# An antibody Fv against a clostridial cofactor biosynthesis protein

The starting design was an antibody Fv, modelled with its heavy chain (HC) and light chain (LC) across a helix and neighbouring loops of a dinitrogenase iron-molybdenum cofactor biosynthesis domain-containing protein from Clostridia.

Target sequence: MKIAVATDGKTLTSRVAGEFTQCTHLLIVDMETMAFEAFEHDRVRDEEGLALAQLVVRHDCEALITGRIEGEPFELLAAEQITRYYGAGYTAAEALDLMEKLQLEIICDYEGSPDHLHGLSCEGACEGVEH

Starting design: VH: QVQLVQSGAEVKKPGSSVKVSCKASGYTSRFSLIHWVRQAPGQGLEWIGYILPLNGETEYNQKFKDKATITADESTNTAYMELSSLRSEDTAVYYCARGLGPLQYWGQGTLVTVSS VL: DIQMTQSPSTLSASVGDRVTITCSASSSVYLLHWYQQKPGKAPKLLIYTASNLASGVPARFSGSGSGTEFTLTISSLQPDDFATYYCHQSYSYEETFGQGTKVEVK

Backbone model:
Amino acid sequence: MKIAVATDGKTLTSRVAGEFTQCTHLLIVDMETMAFEAFEHDRVRDEEGLALAQLVVRHDCEALITGRIEGEPFELLAAEQITRYYGAGYTAAEALDLMEKLQLEIICDYEGSPDHLHGLSCEGACEGVEH
Amino acid sequence: QVQLVQSGAEVKKPGSSVKVSCKASGYTSRFSLIHWVRQAPGQGLEWIGYILPLNGETEYNQKFKDKATITADESTNTAYMELSSLRSEDTAVYYCARGLGPLQYWGQGTLVTVSS
Amino acid sequence: DIQMTQSPSTLSASVGDRVTITCSASSSVYLLHWYQQKPGKAPKLLIYTASNLASGVPARFSGSGSGTEFTLTISSLQPDDFATYYCHQSYSYEETFGQGTKVEVK
């Protein structure tokens, strides 16, 4: 099981970024082995965060831990059934622990999302959380 | 049940060092951070720093970066804080604490007294 | 670092009073917690993440606020509630506490 964490550093004590597009790194953590890879985020070339979201998809991550996420990155991850957890300000280690305990809030929508996505972003993507 | 048990009170002379221990029990999280917090007599709480015992990563309050060294021994589930070059203003109760964001669990505190 | 300022520093109150303590942050925080401490004892967690009541804490305690302004409320003060209260942010790399608010008799 692989979990992605959007962070502002390359280590497990790095903090989860408050905004997905502003993270400096993406950690991809194998929860079975605790091995992880850190990927640098080129915020200048990837202003909308879509390339970063595609990286999460390419690694077959089951979930992403991040702060605020909106627009195309959110929609791509929701369509790929990759759960988004809100973990802003926690260390990556703390956020991973909280996620395993089902104590992180799931990001089911964002301000200004299209109406057709409103409420549907949680169906099938938010296992164990239904409206 | 989670417990944090600290080493006993210490009386030290100025210029010496002290190492306070904090043995954690009753939790199995591989992501556990151990924090250290200071309280000087009649004063408030001051955050010193933490360690992730899994890999030894630390973070410090800049005020204490040259005063405190936080270490851990994962095999004994024990964190340590060493205070160097002790001065009278280092007299305080030193707590270890644990949580995931909030500090849910606290040790009993270790009084370190620095006097001639 | 993020500075946390509590108000008031000391508060005199009677049993049954509604008590309100505020905590102001120098910049926005999302992880703000409240602790109670009695003389000679370790702090005890009361409220985590602004508004969540910690396990075993009486319902008369509540928390509110977001961004830079946070409030701890005791709806009807009890004898056991005379203590010092601290806010704490765990959002930034250098975590910080407020200076404390002592709630005392009368």

All structures and binding effects here came from computation rather than experiment. Numbering is sequential along each chain, and residues without an HC or LC prefix belong to the target.

HC Phe31 and HC Leu100 lay against the helix carrying Ala93, Glu94 and Asp97. HC Glu57 engaged the Thr11–Thr13 loop, while the light chain met Arg15 and the Ala88–Tyr90 stretch. Each variant was built on the best design so far, called the template.

## The target helix and its flanking loops

HC S29D + HC L33E + HC E57Q + LC S92E changed residues that touched Asp97, Glu94, the Thr11–Thr13 loop and Arg15, respectively. In predicted binding, this variant fell far short of the template. It could not be placed reliably, although new carboxylates beside Asp97 and Glu94 would plausibly be repelled.

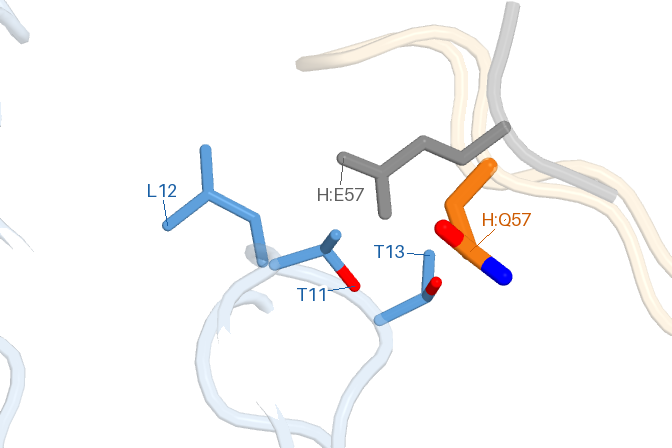
HC E57Q overlaid on the template's pose near Thr11, Leu12 and Thr13, with the old side chain gray, the new one orange and target residues blue. These views use one predicted model apiece and draw its polar contacts as dashes; some don't hold up in repeat predictions, and the text doesn't count them.

HC F31L + HC L100T + LC S92G replaced a ring against Met31, Met34, Ala93, Leu96 and Asp97, a leucine against Glu94, Asp97 and Leu98, and a serine whose backbone hydrogen-bonded to Arg15. The variant was predicted to bind more strongly and became the template. HC Leu31 kept all those partners except Met31, HC Thr100 hydrogen-bonded to Asp97, and LC Gly92 retained the Arg15 bond. A hydroxyl may have suited the acidic helix, but no substitution could be credited alone.

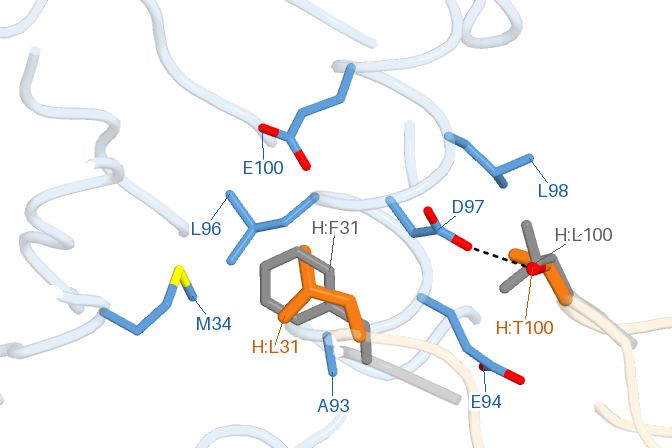
HC F31L + HC L100T beside Met34, Ala93, Glu94, Leu96, Asp97 and Leu98.

In HC R30Q + HC L33V + HC T100S + LC S90T, the arginine had touched Met31 and Met34 and formed a salt bridge with Glu100. The leucine and threonine had lain on the helix, and the serine's backbone had bonded to Arg15. The model expected diminished binding. HC Ser100 and LC Thr90 preserved their contacts, but HC Gln30 found no lasting partner and HC Val33 scarcely reached Glu94. Lost charge pairing and packing probably contributed.

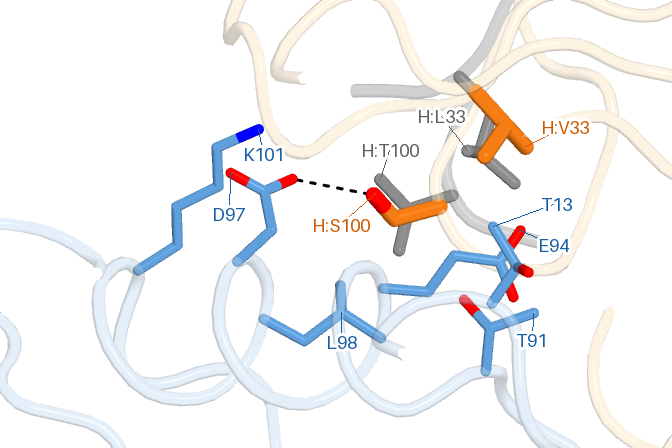
HC T100S + HC L33V near Thr91, Glu94, Asp97 and Leu98.

## Around Arg15 and Tyr90

HC T28I + HC G101P + HC P102G + LC Y93G involved two contacting residues: HC Gly101, backbone-bonded to Glu94, and LC Tyr93, resting on Ser14 and Arg15. The variant outperformed the template in modelled binding and replaced it. HC Pro101 now packed against Tyr90 and Leu98, while the other new residues made no steady contact. The LC Tyr91 backbone gained a bond to Arg15, though HC Tyr50 lost its bond to Arg15 and HC Thr100 its bond to Asp97. New nonpolar packing may have outweighed those losses.

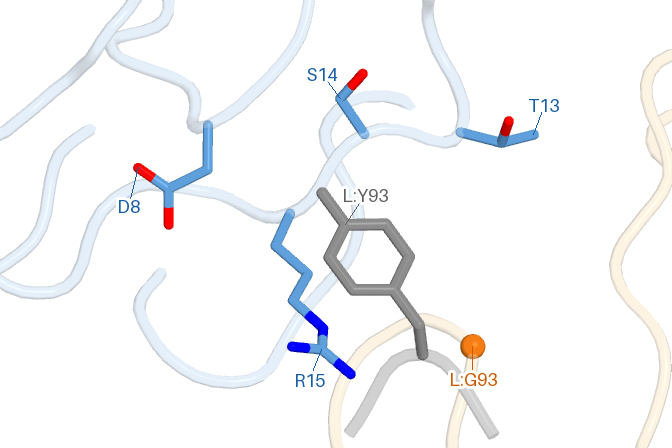
LC Y93G beside Asp8, Thr13, Ser14 and Arg15.

HC L33D + LC Y91L + LC G92H altered the leucine on Glu94 and two residues that each engaged Arg15 and Gly89. Much weaker binding was predicted, and no dependable pose emerged. Repulsion from Glu94 or crowding by the histidine could have been responsible.

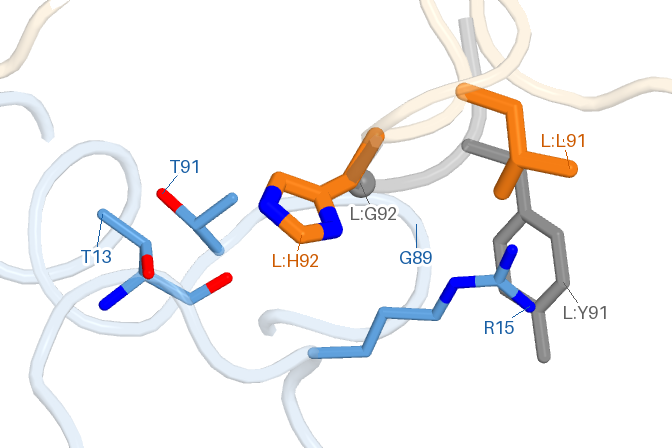
LC G92H + LC Y91L with Thr13, Arg15, Gly89 and Thr91.

HC L54Y + HC N55D + LC G92S + LC E94L replaced a leucine on Met34, an asparagine grazing Leu12, the glycine bonded to Arg15 and Gly89, and a glutamate paired with Arg15. The model expected sharply diminished binding. HC Tyr54 kept Met34 and bonded to the Thr33 backbone, but LC Ser92 disengaged and HC Glu57 lost hydrogen bonds to its loop. LC Glu95 took over the Arg15 salt bridge, apparently without making up for these disruptions.

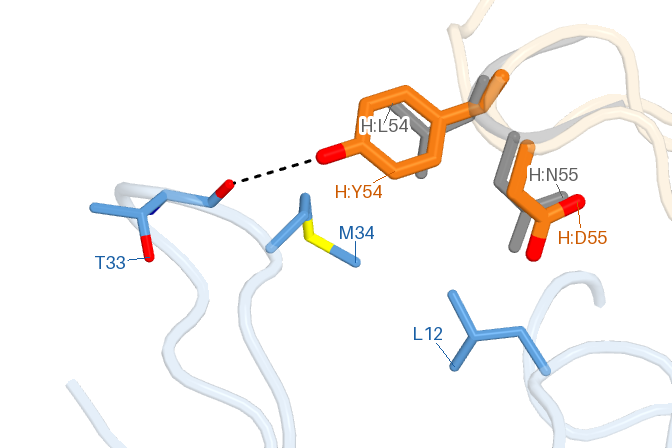
HC L54Y + HC N55D near Leu12, Thr33 and Met34.

## The light chain at Ala88 and Gly89

HC L54G + LC Y30W + LC L31V changed the leucine on Met34 and two side chains covering Ala88 to Tyr90. Its computed binding underperformed the template's. Both new LC residues kept their partners, but HC Gly54 left Met34, HC Arg30 lost its salt bridge, and LC Gly92 lost its Gly89 bond. The interface seemed to have loosened in several places.

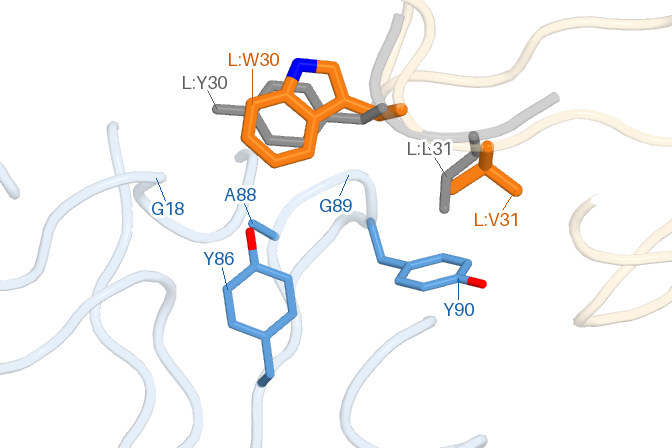
LC Y30W + LC L31V beside Tyr86, Ala88, Gly89 and Tyr90.

LC L31Y exchanged only the leucine lying on Gly89 and Tyr90. Binding was predicted to be on par with the template, which was kept. The tyrosine preserved that packing and bonded to the Ala88 backbone, but HC Pro101 left Tyr90, LC Tyr91 lost its Arg15 bond, and LC Glu95 approached the like-charged Glu94. Gains and losses presumably cancelled.

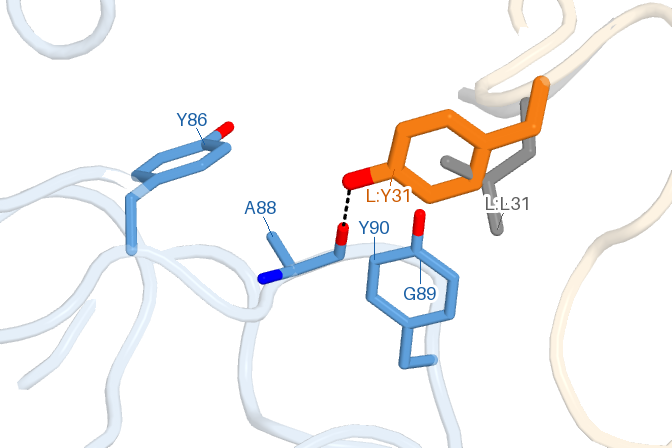
LC L31Y with Tyr86, Ala88, Gly89 and Tyr90.

LC G92S restored the original serine where glycine's backbone bonded to Arg15 and Gly89. Given this substitution, the model expected reduced binding. The serine merely brushed Arg15, and both the LC Tyr91 hydrogen bond and the LC Glu94 salt bridge to that arginine disappeared. Glycine's conformational freedom probably helped the whole loop fit.

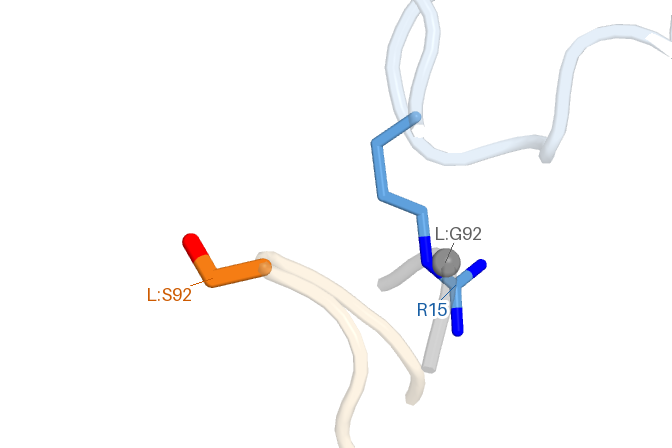
LC G92S near Arg15, with the template overlaid on the variant's pose.

## The heavy chain at Ala93 and Thr13

HC L31G removed the side chain nestled among Met34, Ala93, Leu96 and Asp97. The variant trailed the template by a wide margin in predicted binding. Glycine only grazed Ala93 and Glu94, suggesting that filling this largely hydrophobic patch mattered greatly.

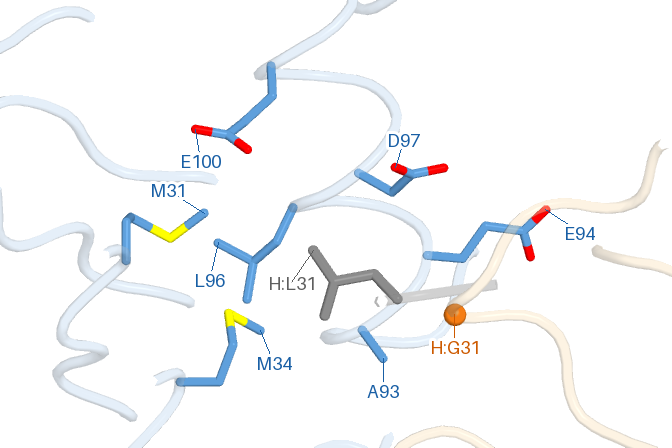
HC L31G amid Met34, Ala93, Glu94, Leu96 and Asp97.

HC L33Y + HC L52Q + HC E57Y + LC L31I altered, in order, contacts with Glu94; with Leu12, Thr13 and Ala93; with the Thr11–Thr13 loop; and with Gly89 and Tyr90. Far weaker binding was predicted. No trustworthy pose was available to explain why, though added bulk and a polar amide on a nonpolar surface were plausible causes.

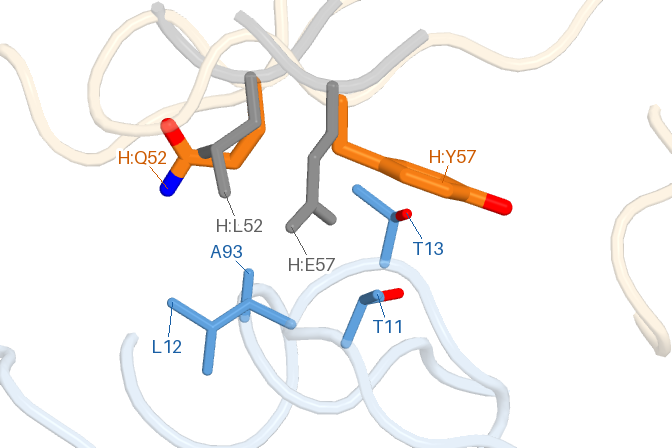
HC E57Y + HC L52Q overlaid on the template's pose near Thr11, Leu12, Thr13 and Ala93.

HC Y50I replaced a ring that leaned on Thr13. The model expected improved binding, and this variant became the template. The isoleucine only skimmed Thr91, but HC Glu59 now packed against and hydrogen-bonded to Thr13. HC Leu52 left Thr13, and HC Glu57 gave up its bonds to the threonine side chains while keeping those to the loop's backbone. The benefit was probably indirect, with the smaller residue letting its neighbours resettle.

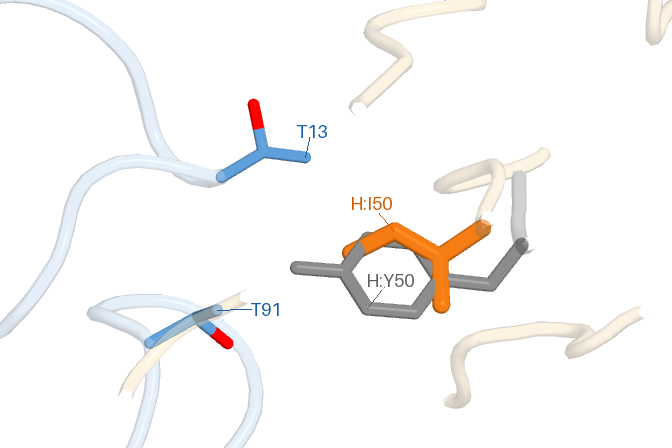
HC Y50I beside Thr13 and Thr91.

## Across the helix and both loops

HC I50Y + HC P101G + LC L32Y + LC G92S changed the isoleucine near Thr91, the proline on Tyr90, a leucine without steady contact and the glycine bonded to Gly89. In modelled binding, the variant greatly underperformed the template. HC Tyr50 returned to Thr13 as HC Glu59 withdrew, HC Gly101 hardly reached Tyr90, and neither new LC residue held the target. Undoing several earlier substitutions together likely explained the drop.

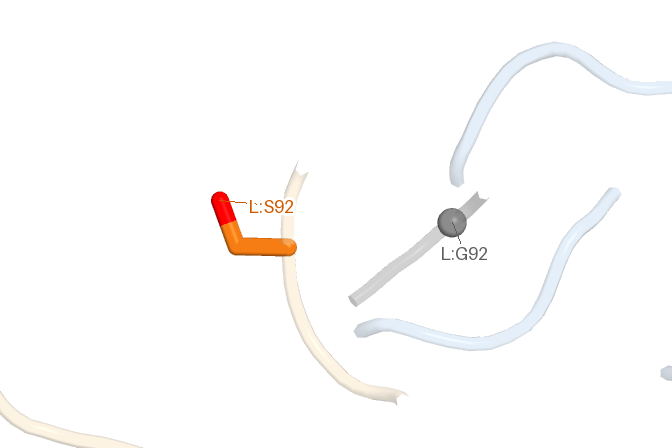
LC G92S with the template overlaid on the variant's pose and no target residue close enough to draw.

HC L31W + HC T100I + HC P101L + LC T49M replaced the leucine in the Met34 patch, the threonine on Tyr90, Glu94 and Leu98, the proline on Tyr90, and a threonine grazing that same ring. Weaker binding was predicted. HC Trp31 added Met31 and a hydrogen bond to Glu100, HC Ile100 added Asp97, and HC Leu101 traded Tyr90 for Leu98. These contacts did not readily explain the decline.

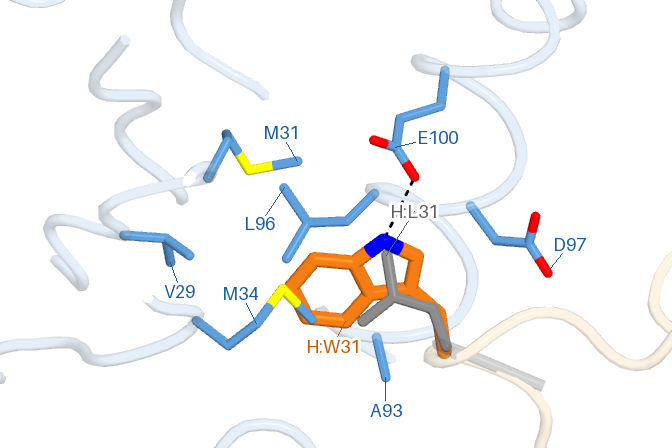
HC L31W among Met31, Met34, Ala93, Leu96, Asp97 and Glu100.

HC E57F + HC T100I + LC G92A changed the glutamate bonded to the Leu12 and Thr13 backbone, the threonine on Tyr90 and the helix, and the glycine bonded to Gly89. The model expected greatly diminished binding. HC Ile100 kept its partners, and LC Ala92 retained the Gly89 bond while gaining contacts, although HC Pro101 left Tyr90. HC Phe57 packed against Thr11, Thr13 and Phe36 but could not replace the carboxylate's hydrogen bonds, a likely though unisolated cause.

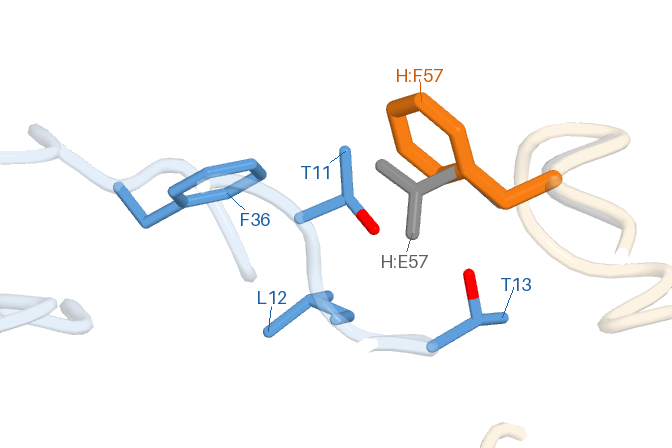
HC E57F beside Thr11, Leu12, Thr13 and Phe36.

## What the target surface favored

The best design carried HC T28I + HC F31L + HC Y50I + HC L100T + HC G101P + HC P102G + LC S92G + LC Y93G, and its predicted binding was far better than the starting design's.

Final design: VH: QVQLVQSGAEVKKPGSSVKVSCKASGYISRLSLIHWVRQAPGQGLEWIGIILPLNGETEYNQKFKDKATITADESTNTAYMELSSLRSEDTAVYYCARGTPGLQYWGQGTLVTVSS VL: DIQMTQSPSTLSASVGDRVTITCSASSSVYLLHWYQQKPGKAPKLLIYTASNLASGVPARFSGSGSGTEFTLTISSLQPDDFATYYCHQSYGGEETFGQGTKVEVK

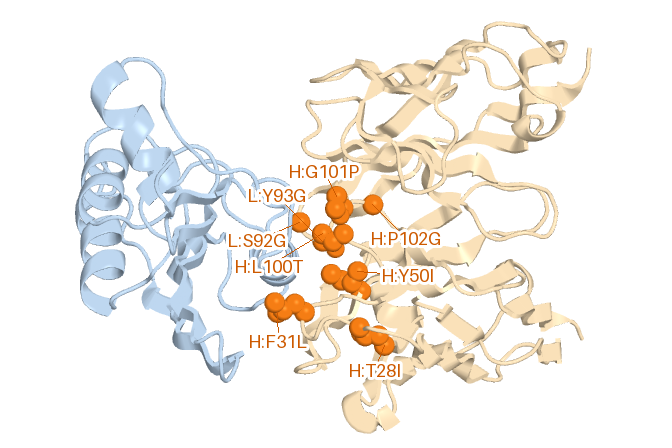
The final complex, with the target pale blue, the binder pale orange and side chains that differ from the start as orange spheres.

The predictions favored a medium-sized hydrophobic residue, HC Leu31, between Met34 and the helix, with HC Arg30 pairing with Glu100 and compact HC Thr100 and HC Pro101 against Tyr90. At the Thr11–Thr13 loop, they favored the hydrogen-bond acceptors HC Glu57 and HC Glu59, with isoleucine rather than tyrosine at HC position 50. In the light chain, they preferred flexible LC Gly92 against Gly89 and acidic LC Glu94 beside Arg15, while LC position 31 accepted leucine or tyrosine.

The clearest changes to avoid were stripping the HC Leu31 side chain and returning LC Gly92 to serine, each tested alone. Combined substitutions also argued, less directly, against replacing HC Glu57 or exchanging HC Leu33, next to Glu94, for an acidic or bulky residue.